Student: The target is endoribonuclease YbeY from the Parcubacteria group: MIKIVNLSSEEINEDLIRKAIKTTLEEEGSKISPSIAIVDSEEIKKLNFQYRKLDKPTDVLSFGEDINEIVICPEEVRKNGDDFNKELKEVAIHGVLHLLGYDHEDDESEAKKMFNKQNKYLKIN

The starting minibinder, 92 residues long, is: MKENESREEIRRLERQMEEVERELVENSKLSRDDLRRLYIKVFLLFSGAEEIKEKSDDPEIQEQVEFMAGLWDLLKDIFRRRMKEAAEKRKQ

The predicted pose of the binder on its target:
């Protein structure tokens, strides 16, 4: 079972996140088992500064290696669109694909591949 | 010289992670805000150790950070249980 800790000020549908992550891992044939932390903007901003040297919040961060955790900020997710549950699933899927080594920053072909997978897995959930 | 500084820093980070573990185990009265702050503190401590490990070929540092990864996994489980217990008490 995917382990989730809610450190935020909000009640969150954890099963929605768990299902999206499990489905994505199954479709990718991966056996990794990351943990999920749900935090407010202040907390994710500290992590974003430590990791990416950006002093601003973000909607999701993925930490590979021994950290092995996806960090999600609901406050920032709400800014992505009007359907919070859809946006929450999308960032969870995005976070998993990042852990699996997909990248969208430097290679247009890889970005398109990642986006297509993201849309495919969103439709399944 | 710099290898000794990295080894010392890793030891300091580990001791701080162990202090958090001790407080989680011994202090049943930590609030949700306390637990949140301690979680982020441990996250930052371990991410600092990972950063040092990534920049080093020193086998002692590699081995020590591997030990700290075990502690990180243990602490995540403790935090999850404590946050779940705090949520259960709110419903009463």
């Amino acid at each position: 079972m995917i382990k989730i800790v809610n450190l935020s000020s909000e009640e969150i549908n954890e099963d929605l996140i768990r299902k999206a992550i499990k489905t994505t891992l199954e479709e990718e044939g991966s056996k990794i088992s990351p943990s999920i932390a749900i935090v407010d903007s202040e907390e994710i901003k500290k992590l974003n500064f430590q990791y990416r040297k950006l002093d601003k919040p973000t909607d999701v961060l993925s930490f590979g290696e021994d950290i092995n955790e996806i960090v999600i900020c609901p406050e920032e997710v709400r800014k992505n669109g009007d359907d919070f549950n859809k946006e929450l699933k999308e960032v969870a899927i995005h976070g998993v694909l990042h852990l699996l080594g997909y990248d969208h920053e430097d290679d247009e072909s890889e970005a398109k591949k990642m986006f297509n997978k993201q849309n495919k897995y969103l439709k399944i959930n | 010289m710099k290898e000794n500084e990295s080894r010392e820093e890793i030891r300091r980070l580990e001791r701080q992670m162990e202090e958090v573990e001790r407080e989680l185990v011994e202090n049943s009265k930590l609030s949700r805000d306390d637990l949140r702050r301690l979680y982020i503190k441990v996250f930052l401590l371990f991410s600092g150790a990972e950063e040092i490990k990534e920049k080093s070929d020193d086998p002692e540092i590699q081995e020590q950070v591997e030990f700290m990864a075990g502690l990180w996994d243990l602490l995540k489980d403790i935090f999850r249980r404590r946050m779940k217990e705090a949520a259960e008490k709110r419903k009463q």

Where do they meet?

Tutor: Every structure and outcome here is computed, and none comes from an assay. The binder's second helix lies across the target's hydrophobic Leu7, Leu47, Phe63 and Ile67, among its acidic Glu43, Asp66 and Glu69. The third helix reaches target Lys3, Val5 and Ser35. Each mutant is compared with the parent sequence, the best design so far.

Student: Would Ile40Val with Lys76His likely compromise the binder's hold?

Tutor: Unlikely; the predicted hold tightens. The smaller Val40 still rests against target Glu43 and adds Lys46. Binder Lys76 hydrogen-bonds to target Ser35 and the Ile67 backbone, whereas His76 sits against Val5 and Ser35 and bonds to Glu69. Binder Arg36 also gains a salt bridge to target Asp40. Neither mutation can be credited alone, and both enter the parent sequence.

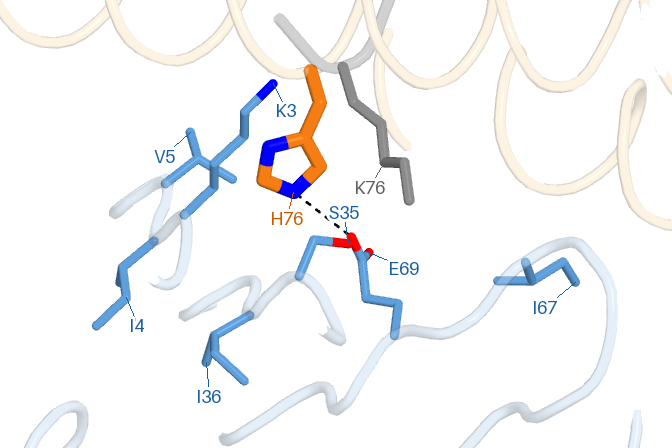
Lys76His, with the old side chain gray, the new one orange, and target residues including Val5, Ser35 and Glu69 blue. Dashes in these pictures mark polar contacts in a single prediction; a bond that most other predictions lack is treated as absent in the text.

Student: Does Arg36Met with Lys53Glu reduce binding?

Tutor: Yes, predicted binding falls sharply. In the parent sequence, Arg36 bonds to the target backbone at Leu7 and Ser8 and pairs with Asp40, while binder Lys53 pairs with target Asp66. The mutant cannot be placed reliably, so its contacts are unknown. Removing two positive charges and adding a negative one plausibly suits this acidic surface poorly.

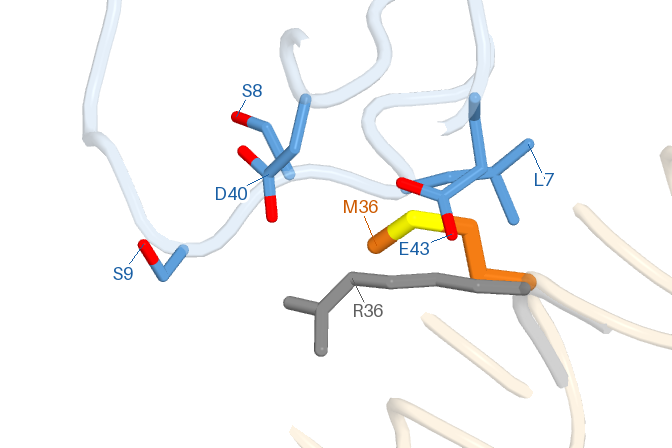
Arg36Met beside target Leu7, Ser8, Asp40 and Glu43.

Student: Could you say whether His76Phe is favourable?

Tutor: It is predicted to be about neutral. Phenylalanine gives up the hydrogen bond to target Glu69 but keeps Val5 and Ser35 and adds Lys3 and Ile4. Broader packing may offset the lost polar contact. The parent sequence keeps His76.

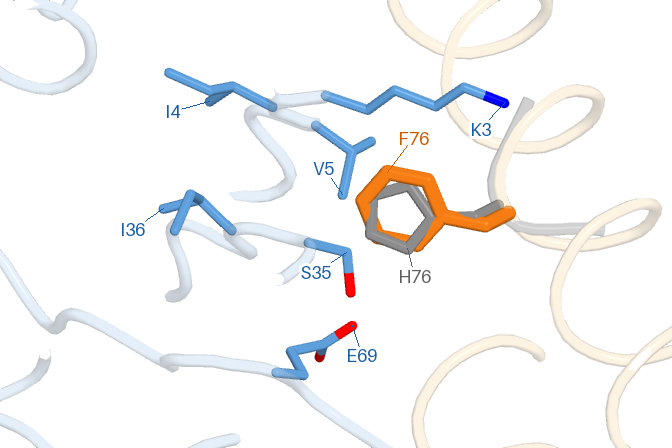
His76Phe among target Lys3, Ile4, Val5, Ser35 and Glu69.

Student: Would Glu50His loosen the hold?

Tutor: Unlikely; the modelled hold becomes firmer. Binder Glu50, on the second helix, bonds to the backbone of target Asp66 and Ile67, but puts a negative charge beside Asp66. His50 touches and hydrogen-bonds to both Glu65 and Asp66 in that target loop. It probably helps by easing repulsion while still supplying polar contacts, and it is carried forward.

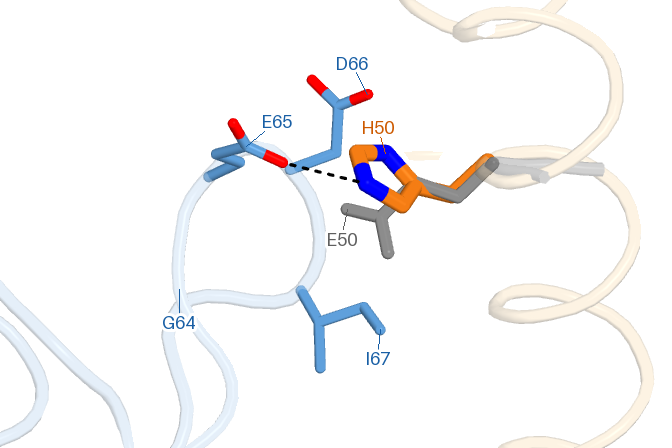
Glu50His at target Glu65, Asp66 and Ile67.

Student: Does Glu51Tyr with Asp77Tyr weaken binding?

Tutor: Yes, greatly, according to the prediction. Binder Glu51 only grazes target Tyr51, but binder Asp77, on the third helix, forms a salt bridge with target Lys3. Neither new tyrosine finds a lasting partner. The lost charge pair is a plausible cause, though the two mutations are not separated.

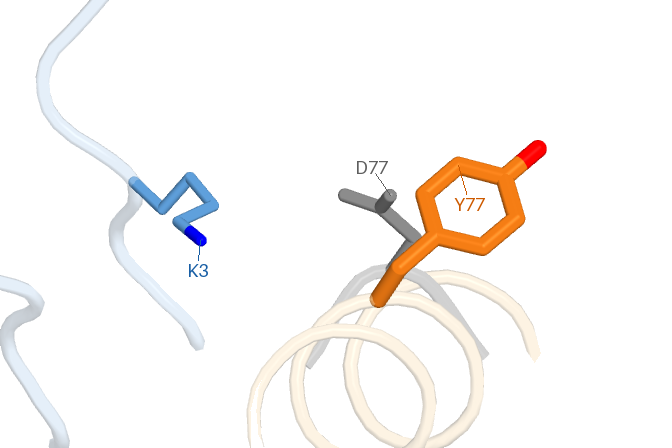
Asp77Tyr near target Lys3.

Student: Is His50Asn with Trp72Val a favourable change?

Tutor: No, it is predicted to be strongly unfavourable. Asn50 merely brushes target Glu65, losing histidine's bonds to the acidic loop. Binder Trp72 bonds to the backbone of target Ile67 and leans on Glu69; valine touches Ile67 but has no side-chain hydrogen-bond donor. Either loss could matter.

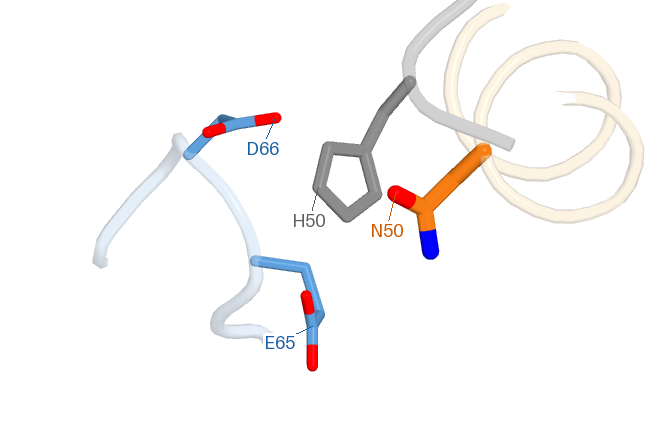
His50Asn beside target Glu65 and Asp66.

Student: Would Arg36Tyr with Val65Ile compromise the hold?

Tutor: Yes, the expected hold is far weaker. Of arginine's target partners, Tyr36 keeps only Glu43, losing Leu7, Ser8 and Asp40. Binder Ile65 meets target Asp66, which valine hardly reaches. The contacts point toward position 36, but this pair cannot establish that.

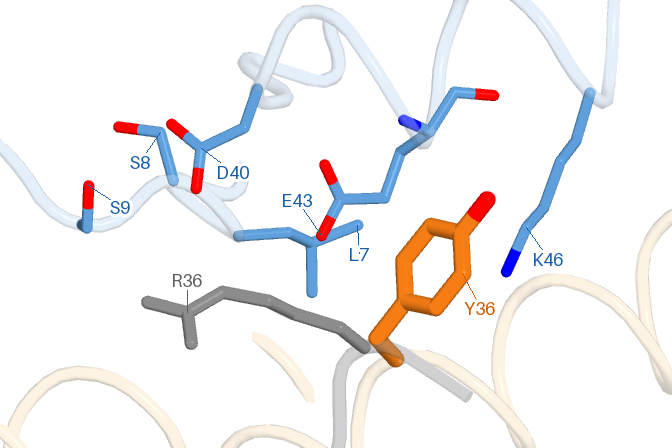
Arg36Tyr with target Leu7, Ser8, Asp40, Glu43 and Lys46.

Student: Does Tyr39His with His50Lys reduce binding?

Tutor: Yes, computed binding drops steeply. Binder Tyr39, on the second helix, lies against target Leu7 and Ala37 and bonds to Glu69, while binder His50 engages the acidic loop. No dependable arrangement emerges for the mutant, so its contacts cannot explain the result or single out a mutation.

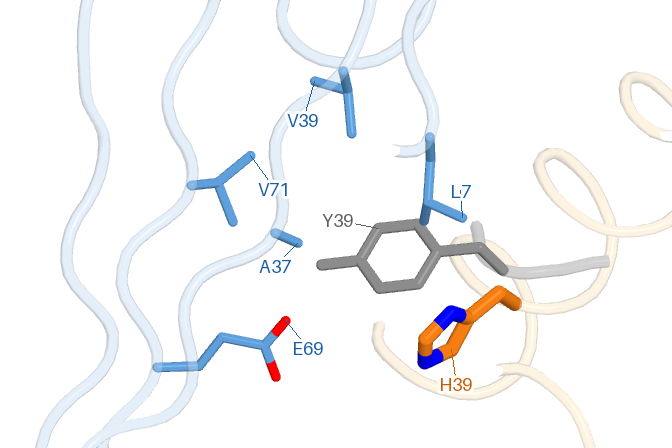
Tyr39His near target Leu7, Ala37 and Glu69.

Student: Could you say whether Arg36Val alone is favourable?

Tutor: No, the prediction is very unfavourable. Valine still touches target Leu7 and Glu43, but makes neither the backbone hydrogen bonds nor the Asp40 salt bridge. Binder Arg32 picks up a bond to the target Ser8 backbone without rescuing the design. This suggests that position 36 needs more than packing.

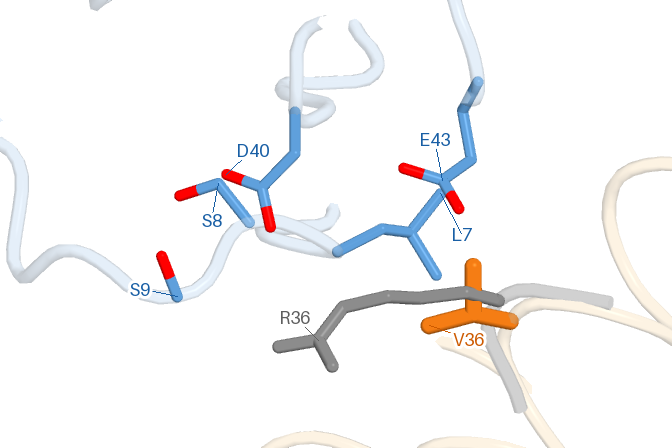
Arg36Val beside target Leu7, Ser8, Asp40 and Glu43.

Student: Would Lys53Gly with Asp73Glu weaken the hold?

Tutor: Yes, the modelled hold suffers badly. Gly53 loses the salt bridge to target Asp66, and glycine may also destabilise the second helix. On the third, Asp73 makes a salt bridge and a backbone hydrogen bond with target Lys3, which the longer Glu73 scarcely contacts despite having the same charge. The cost could come from either mutation or both.

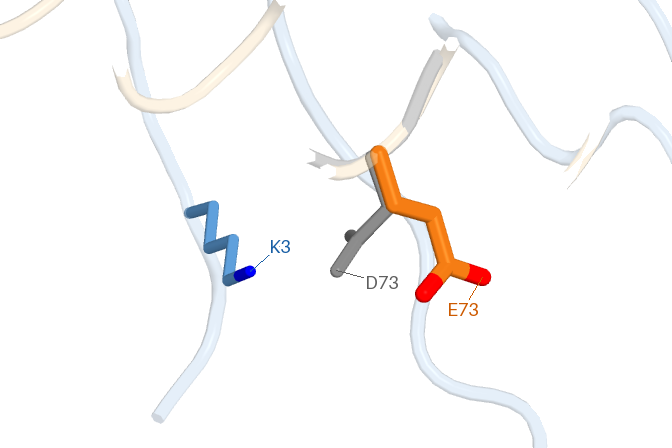
Asp73Glu near target Lys3.

Student: Does Lys53Tyr with Met83Tyr lower binding?

Tutor: Yes, predicted binding is much lower. Binder Met83 rests on target Leu7; Tyr83 keeps that contact, adds Asn6 and bonds to the Leu7 and Ser8 backbone. Binder Tyr53, however, loses the salt bridge to target Asp66 and hardly reaches it. That loss may outweigh the new contacts, although Tyr83 is not shown to help by itself.

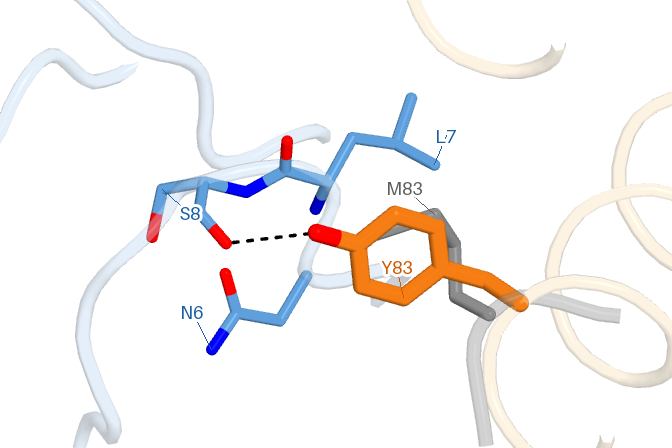
Met83Tyr alongside target Asn6, Leu7 and Ser8.

Student: Is Phe46Leu with Asp73Arg favourable for binding?

Tutor: No, it is computed to be highly unfavourable. Binder Phe46 covers target Asp66 and Ile67, while the smaller leucine keeps only Ile67. Arg73 reverses the charge that pairs with target Lys3, loses that partner and just skims Asp66. Both reduced packing and the charge reversal may contribute.

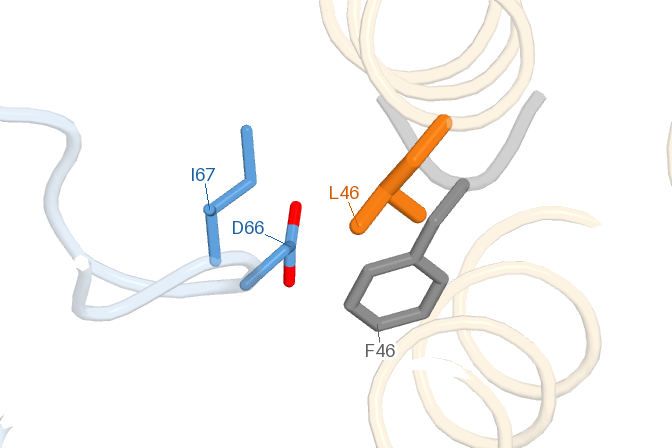
Phe46Leu beside target Asp66 and Ile67.

Student: Would Arg80Val likely compromise the hold?

Tutor: Yes, the predicted hold weakens. From the third helix, Arg80 bonds to the backbone of target Ile4, touches Val5 and pairs with Glu14. Valine retains only Val5. Arginine's polar contacts seem worth the cost of sitting near the positive charge of target Arg18.

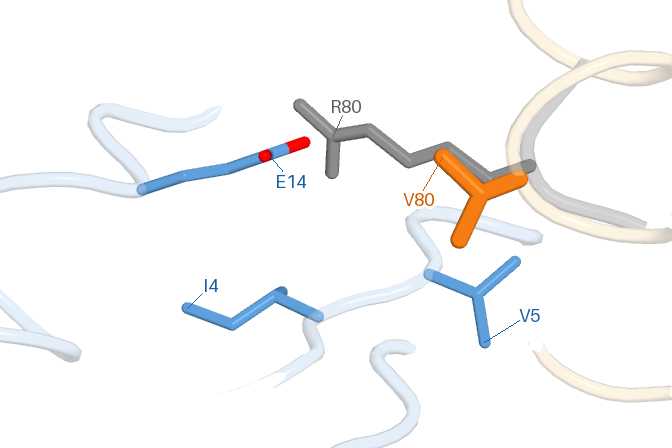
Arg80Val with target Ile4, Val5 and Glu14.

Student: Does Arg36Gln reduce binding?

Tutor: Yes, modelled binding falls a long way. Glutamine hydrogen-bonds to target Asp40 and the Leu7 backbone and touches Val39 and Glu43, but lacks the salt bridge and the Ser8 backbone bond. Binder Tyr39, Phe43 and Phe46 also lose some packing. A neutral hydrogen-bonding group apparently cannot stand in for arginine.

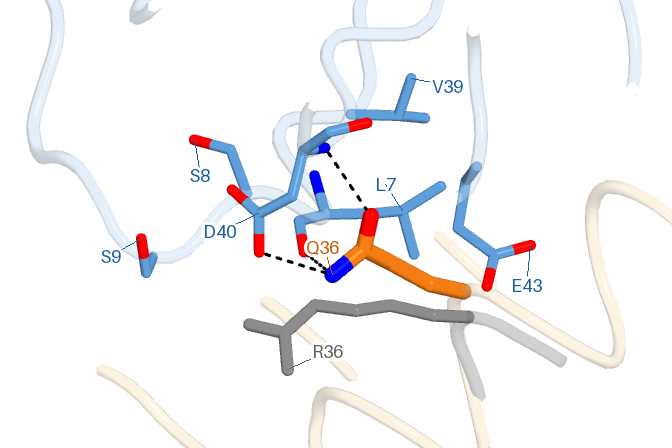
Arg36Gln among target Leu7, Ser8, Val39, Asp40 and Glu43.

Student: Could you say whether Arg36Leu is favourable?

Tutor: No, it is expected to be strongly unfavourable. Leucine fits against target Leu7, Val39, Asp40 and Glu43 but makes none of arginine's polar bonds. Arginine's advantage probably combines reach, charge and backbone bonding. The Asp40 salt bridge alone is an unlikely explanation, since the His76Phe mutant loses it with little change.

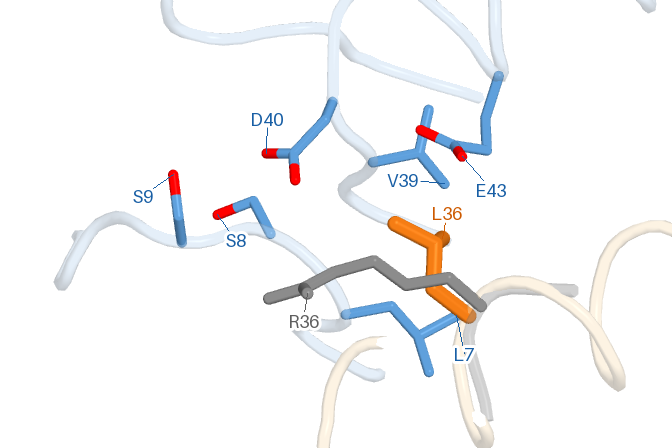
Arg36Leu beside target Leu7, Val39, Asp40 and Glu43.

Student: Would Phe43Met with Asp73Leu loosen the hold?

Tutor: Yes, the computed hold is weaker. Binder Phe43 nestles among target Leu47, Tyr51, Phe63 and Ile67. Methionine keeps most of that packing but meets Tyr51 through a backbone hydrogen bond instead. Binder Leu73 loses the pairing with target Lys3 and finds no stable replacement. Either the missing ring or the missing charge could be responsible.

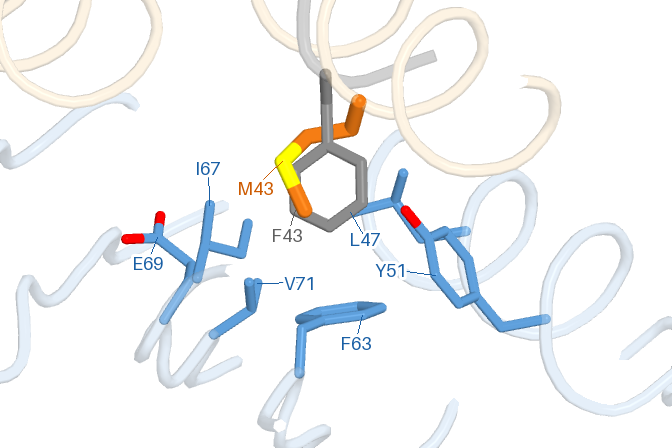
Phe43Met among target Leu47, Tyr51, Phe63 and Ile67.

Student: Which design is best overall?

Tutor: The one carrying Ile40Val, Glu50His and Lys76His, which is predicted to bind better than the start and has a confidently modelled interface. Its sequence is: MKENESREEIRRLERQMEEVERELVENSKLSRDDLRRLYVKVFLLFSGAHEIKEKSDDPEIQEQVEFMAGLWDLLHDIFRRRMKEAAEKRKQ

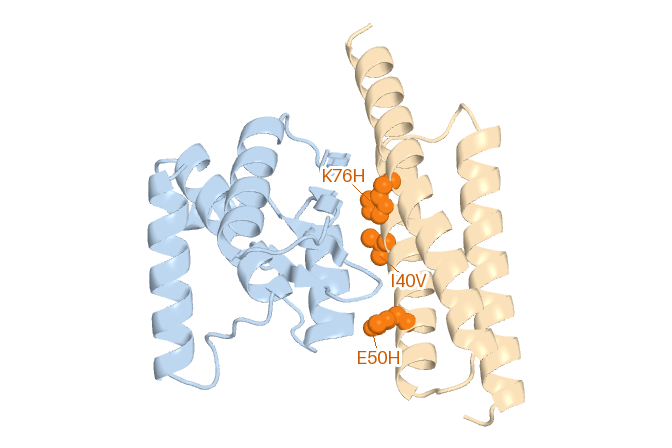
The final complex, with the target pale blue, the binder pale orange, and the Ile40Val, Glu50His and Lys76His side chains as orange spheres.

Student: What does this target want from a binder?

Tutor: The predictions favour a hydrophobic centre bordered by well-matched polar groups. Single mutations give the clearest guidance: arginine at binder position 36 for target Asp40 and the Leu7 and Ser8 backbone, histidine rather than glutamate at 50 for target Glu65 and Asp66, and arginine at 80 for target Ile4 and Glu14. At 76, either a histidine or a phenylalanine ring serves against target Val5 and Ser35.

Paired mutations give less certain support to binder Val40 and the aromatic Tyr39, Phe43, Phe46 and Trp72 around the centre, to binder Lys53 opposite target Asp66, and to binder Asp73 and Asp77 opposite target Lys3. The predictions argue against an acid at position 50, against shrinking those aromatics, and against trading the charged contacts for extra packing, above all at Arg36.